# Mutating an antibody Fv against the B5 domain of phenylalanine–tRNA ligase

The surface covered by the antibody had two parts: a helical face, where hydrophobic side chains lay beside acidic ones, and a loop rich in polar and charged residues. Both belonged to the B5 domain of the phenylalanine–tRNA ligase beta subunit from *Porphyromonas gingivalis*. All structures and binding effects were computed rather than measured, and may be mistaken.

Target sequence: LKPHLISLSFEKVNSVIGRTIEPEMVRSILNSLEIRISKEEDGVMTLEVPRYRTDVTRDVDVIEEIMRIYGYNQVEL

Starting Fv: VH: QVQLVQSGAEVKKPGASVKVSCKASGYTFTDHGMNWVRQATGQGLEWMGWINIGSGRTGYAQKFQGRVTMTRNTSISTAYMELSSLRSEDTAVYYCARDDGEYSGVAADYWGQGTTVTVSS VL: QSVLTQPPSVSAAPGQKVTISCSGSSSIFKFLEFSWYQQLPGTAPKLLIYDDDKRPSGIPDRFSGSKSGTSATLGITGLQTGDEADYYCGTLDFSQGRSVVFGGGTKLTVL

The prefixes H: and L: mark the antibody's heavy and light chains, and unprefixed residues belong to the target. Numbering is sequential along each chain. Each step was made on the running best and compared with it.

## 1. L:Phe94Lys

In CDR-L3, L:Phe94 rested against Val16, Ile63, Glu64 and Met67. Versus the running best, L:Phe94Lys was predicted to bind far worse and was discarded. The mutant could not be placed reliably on the target. Presumably a flexible, charged side chain could not replace an aromatic ring on this largely hydrophobic patch.

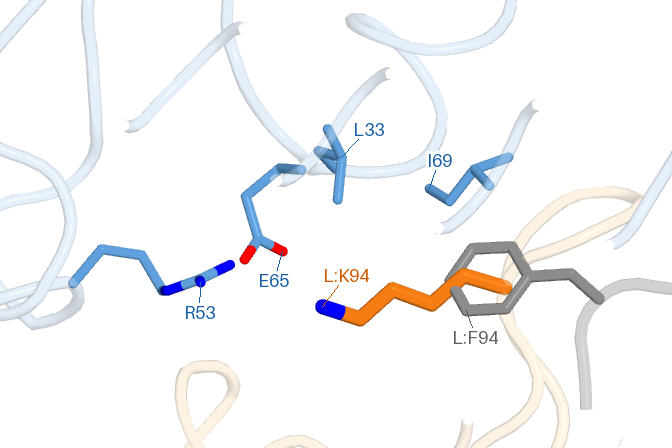
L:Phe94Lys near Leu33, Arg53, Glu65 and Ile69, with the old binder laid onto the new pose (old side chain gray, new orange, target residues blue). Each close-up shows one of several predicted models, with close polar atoms joined by dashes; the description keeps to bonds found in a majority of the models.

## 2. H:Trp50Ser/L:Phe31Tyr/L:Leu32Val

H:Trp50 lay against Glu64, and L:Leu32 grazed Val16 and Val60. L:Phe31 covered Glu11, Lys12 and Ser15, with a backbone hydrogen bond to Lys12. With these three mutations, computed binding came out weaker than for the running best, and none was kept.

H:Ser50 had no stable contact, and L:Val32 only brushed Val16. L:Tyr31 gained a hydrogen bond to Ser15 but stopped packing against Lys12. Reduced packing was a plausible cause, although no single mutation could be blamed.

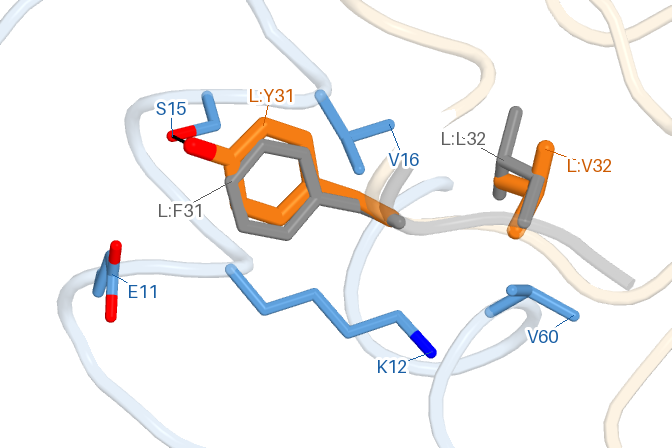
L:Phe31Tyr/L:Leu32Val beside Glu11, Lys12, Ser15, Val16 and Val60.

## 3. H:Gly101Ile/H:Val106Thr/L:Asp53Asn

In CDR-H3, H:Gly101 made a backbone hydrogen bond to Thr57 and H:Val106 leaned on Arg58, while L:Asp53 in CDR-L2 had no lasting contact. There was reason to expect that these mutations made binding neither stronger nor weaker, so the starting design stood. Both heavy-chain contacts survived, and L:Asn53 remained unengaged, which probably explained the tolerance.

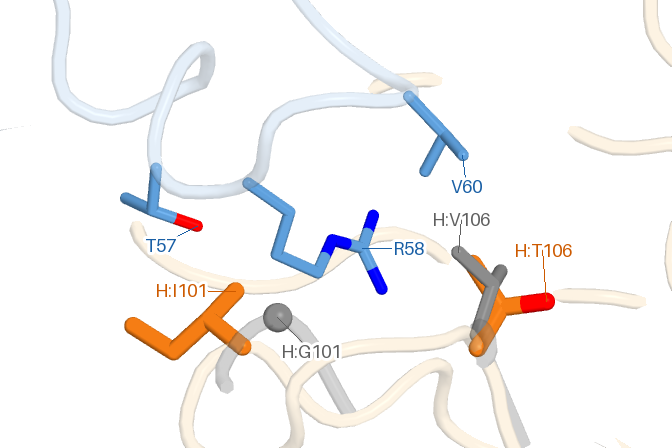
H:Gly101Ile/H:Val106Thr with Thr57, Arg58 and Val60.

## 4. H:Asn52His

In CDR-H2, H:Asn52 touched and hydrogen-bonded to Asp55. Our model suggested that H:Asn52His enhanced recognition of the target, and the mutant became the running best.

The histidine bonded to the backbone of Thr54 and packed against both Thr54 and Asp55, so its larger side chain may have fitted the loop more fully. Salt bridges also shifted: H:Arg57 gained Asp55 and Glu64, L:Arg98 gained Asp61, and H:Asp100 lost Arg58.

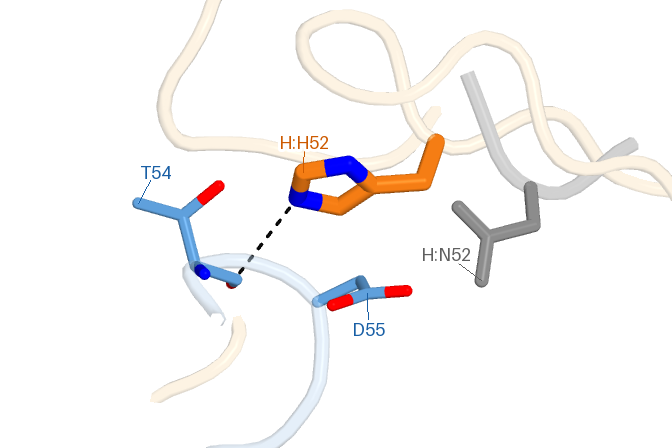
H:Asn52His beside Thr54 and Asp55.

## 5. H:Trp50Arg/H:Gly101His/H:Val106Thr

By now H:Trp50 had no stable contact, H:Gly101 retained its backbone bond to Thr57, and H:Val106 only skimmed Arg58 and Val60. The predicted consequence of the three mutations was strengthened binding, and all were carried forward.

H:Arg50 formed a salt bridge with Glu64, which H:Arg57 released. H:His101 lightly touched Thr57 and Arg58, and H:Thr106 brushed Arg58. A positive charge facing the acidic helix offered a likely explanation, but its contribution was not isolated.

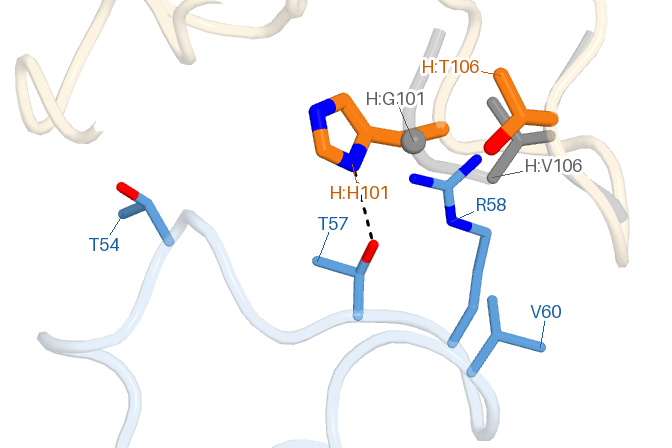
H:Gly101His/H:Val106Thr with Thr54, Thr57, Arg58 and Val60.

## 6. L:Phe31Gln

The ring of L:Phe31, in CDR-L1, lay across Glu11, Lys12 and Ser15. On a first reading of the prediction, L:Phe31Gln seemed to hurt binding, and phenylalanine was retained.

Glutamine kept the backbone bond to Lys12 and touched Lys12, Ser15 and Val16, but not Glu11. L:Ile28 also lost its contact with Val16. A flexible amide probably covered this helix less well than a flat, nonpolar ring.

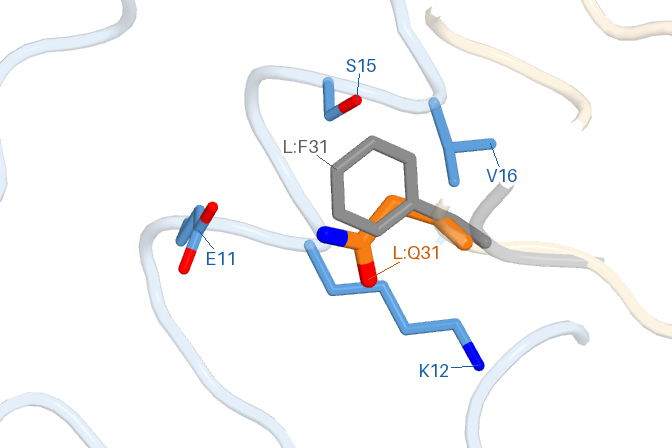
L:Phe31Gln beside Glu11, Lys12, Ser15 and Val16.

## 7. L:Leu32Ile/L:Phe94Ile

L:Leu32 made glancing contact with Val16 and Val60, whereas L:Phe94 sat against Val16, Ile63, Glu64 and Met67. Versus the running best, the double mutant was predicted to bind far worse and was dropped. No dependable pose emerged. A shorter, branched side chain may have failed to fill the space of L:Phe94, although L:Leu32Ile could also have contributed.

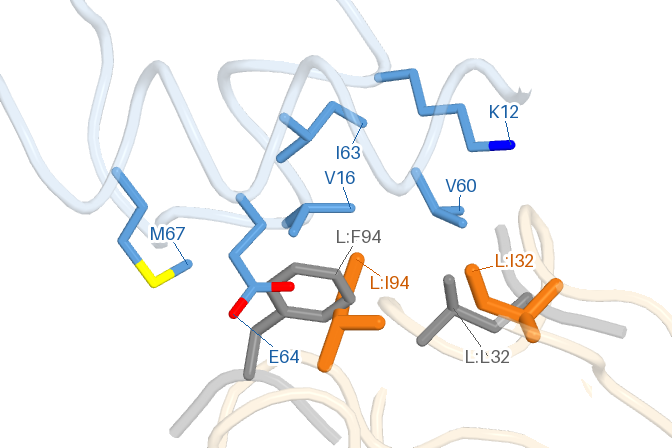
L:Leu32Ile/L:Phe94Ile with Val16, Val60, Ile63, Glu64 and Met67.

## 8. H:Ser55Lys/H:Asp100Asn

H:Ser55 touched the target's Asp55, and H:Asp100 only just reached Arg58. With both mutations, modelled binding came out stronger than for the running best, and the pair was adopted.

H:Lys55 stayed against Asp55 and extended to hydrogen-bond with the backbone of Tyr52. H:Asn100 remained marginal, but neighbouring H:His101 now packed against Asp55 and Arg58 and bonded to the latter. Both mutations made the antibody more positive, which may have suited the acidic residues of the site. Their effects were not separated.

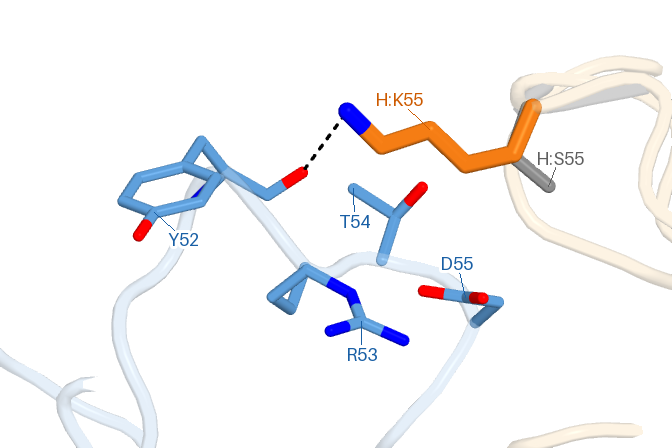
H:Ser55Lys beside Tyr52, Arg53, Thr54 and Asp55.

## 9. H:Lys55Met/H:Arg57His

H:Lys55 contacted Asp55 and the Tyr52 backbone. H:Arg57 formed salt bridges with Asp55 and Glu65 but lay near the like charges of Arg53 and Arg68. There was reason to expect that replacing both made binding neither stronger nor weaker, and the running best stood.

H:Met55 still packed against Asp55, to which H:His57 hydrogen-bonded. Relief from repulsion may have offset the lost salt bridges and backbone bond.

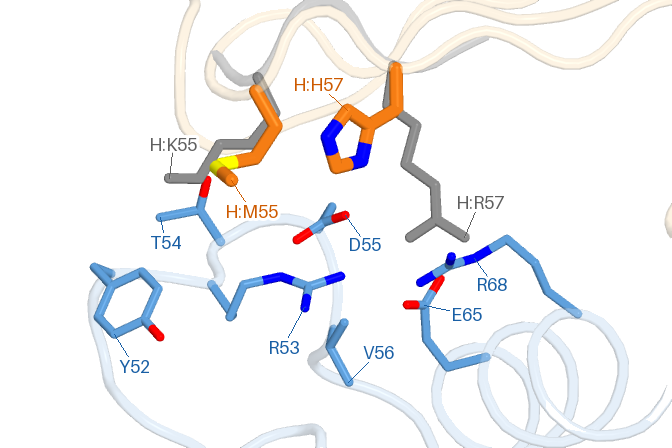
H:Lys55Met/H:Arg57His with Tyr52, Arg53, Asp55, Glu65 and Arg68.

## 10. H:Lys55Met/H:Arg57His/L:Phe31Asp

This step combined the preceding pair with a mutation of L:Phe31, which then covered Glu11, Lys12, Ser15 and Val16. Our model suggested that the combination slightly hindered recognition of the target, and it was not retained.

L:Asp31 kept the backbone bond and added a hydrogen bond to Ser15, but packed only against Lys12, and L:Ile28 again lost Val16. Since the heavy-chain pair alone had appeared neutral, the small cost probably came from replacing the ring with aspartate.

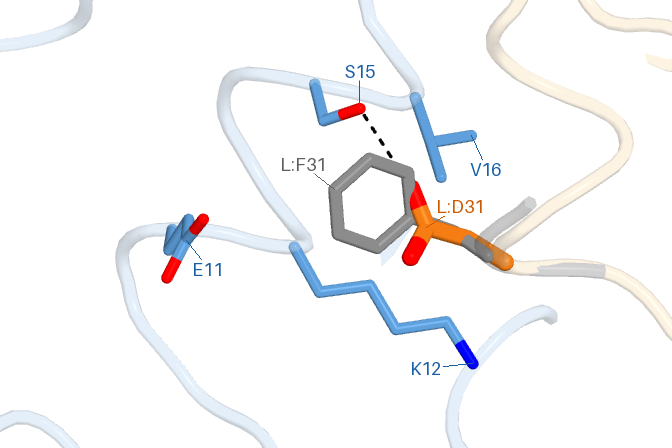
L:Phe31Asp beside Glu11, Lys12, Ser15 and Val16.

## 11. H:His52Gln

H:His52 lay against Thr54 and Asp55 and bonded to the Thr54 backbone. The predicted consequence of H:His52Gln was preserved binding, and histidine stayed.

Glutamine reproduced these contacts and added another hydrogen bond to Thr54, although backbone bonds involving Tyr52, Thr57 and Arg58 were lost elsewhere. The position appeared to need reach and hydrogen bonding more than a ring.

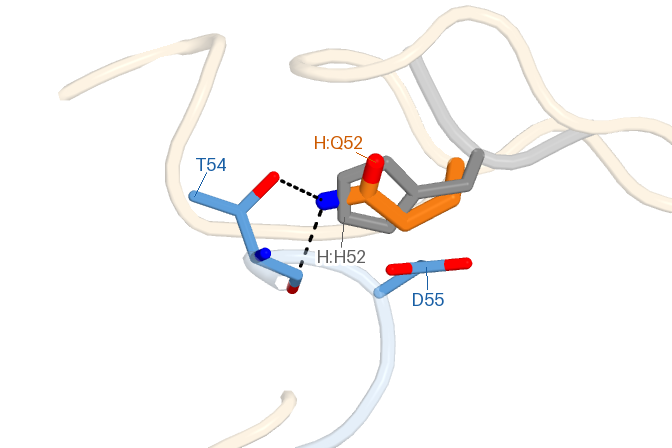
H:His52Gln with Thr54 and Asp55.

## 12. L:Ile28Tyr

In CDR-L1, L:Ile28 rested on Val16. At first sight of the prediction, L:Ile28Tyr seemed binding-neutral, and it was not taken up. Tyrosine touched Ser15 as well as Val16, while L:Phe94 exchanged its contact with Ile63 for one with Val60. Covering Val16 was apparently sufficient here.

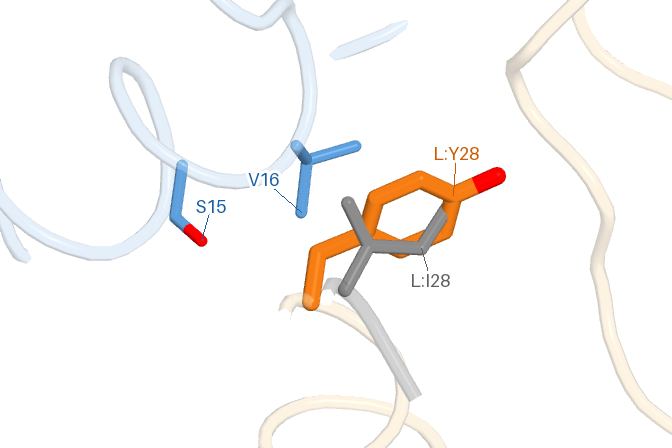
L:Ile28Tyr beside Ser15 and Val16.

## 13. H:His52Asn/H:His101Gly

Two positions returned to their starting residues. H:His52 had covered Thr54 and Asp55, while H:His101 had packed against Asp55 and Arg58 and hydrogen-bonded to Thr57 and Arg58. Versus the running best, the reversion was predicted to bind worse, so both histidines remained.

H:Asn52 kept the bond to the Thr54 backbone but no longer packed against that residue, and H:Gly101 retained only its backbone bond to Thr57. Thinner coverage of the loop was the likely cause, with each mutation's share unresolved.

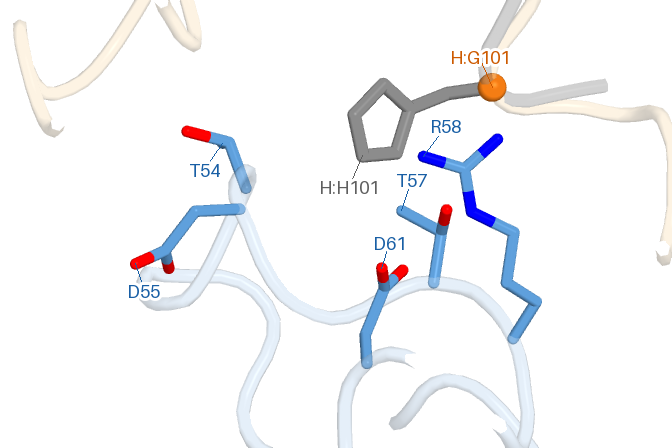
H:His101Gly with Thr54, Asp55, Thr57, Arg58 and Asp61.

## 14. H:Arg57Glu/H:Asp99Tyr/H:His101Leu

H:Arg57 paired with Asp55 and Glu65, H:Asp99 formed a salt bridge with Arg58, and H:His101 engaged Asp55, Thr57 and Arg58. With these mutations, computed binding came out far weaker than for the running best, and they were rejected.

The complex was too uncertain to assign contacts. Plausibly, glutamate repelled the acidic partners of H:Arg57, while Arg58 lost both a counter-charge and a hydrogen-bonding side chain.

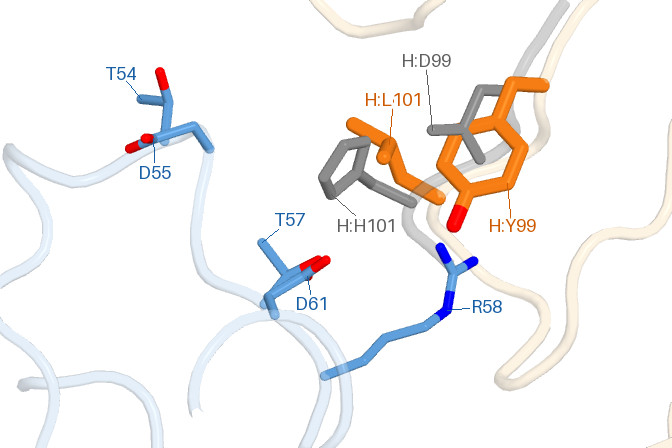
H:Asp99Tyr/H:His101Leu with Thr54, Asp55, Thr57, Arg58 and Asp61.

## The resulting design and the target's preferences

The overall best design came from step 8 and carried H:Trp50Arg/H:Asn52His/H:Ser55Lys/H:Asp100Asn/H:Gly101His/H:Val106Thr. It was predicted to bind far better than the starting Fv, with a confidently modelled interface.

Final Fv: VH: QVQLVQSGAEVKKPGASVKVSCKASGYTFTDHGMNWVRQATGQGLEWMGRIHIGKGRTGYAQKFQGRVTMTRNTSISTAYMELSSLRSEDTAVYYCARDNHEYSGTAADYWGQGTTVTVSS VL: QSVLTQPPSVSAAPGQKVTISCSGSSSIFKFLEFSWYQQLPGTAPKLLIYDDDKRPSGIPDRFSGSKSGTSATLGITGLQTGDEADYYCGTLDFSQGRSVVFGGGTKLTVL

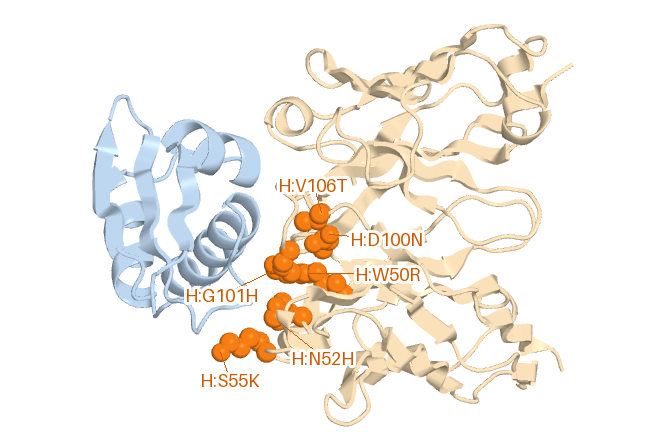
The final complex, with the target pale blue, the antibody pale orange and side chains that differ from the start as orange spheres.

On the helical face, the predictions favored two phenylalanines: L:Phe94 against Val16, Ile63 and Met67, and L:Phe31 across Glu11, Lys12, Ser15 and Val16. Beside them, the preferred design met Asp61 and Glu64 with positive charge from L:Arg98 and H:Arg50.

On the loop, they favored polar side chains with reach: histidine or glutamine at H:52 and, on the evidence of combined mutations, H:Lys55 and H:His101, with H:Asp99 opposite Arg58. L:28 tolerated tyrosine, and H:55 and H:57 jointly accepted methionine and histidine.

The predictions argued against replacing either phenylalanine, especially L:Phe94, and against shortening H:52 and H:101 together. They also strongly disfavored placing an acid at H:57 while removing the polar partners of Arg58.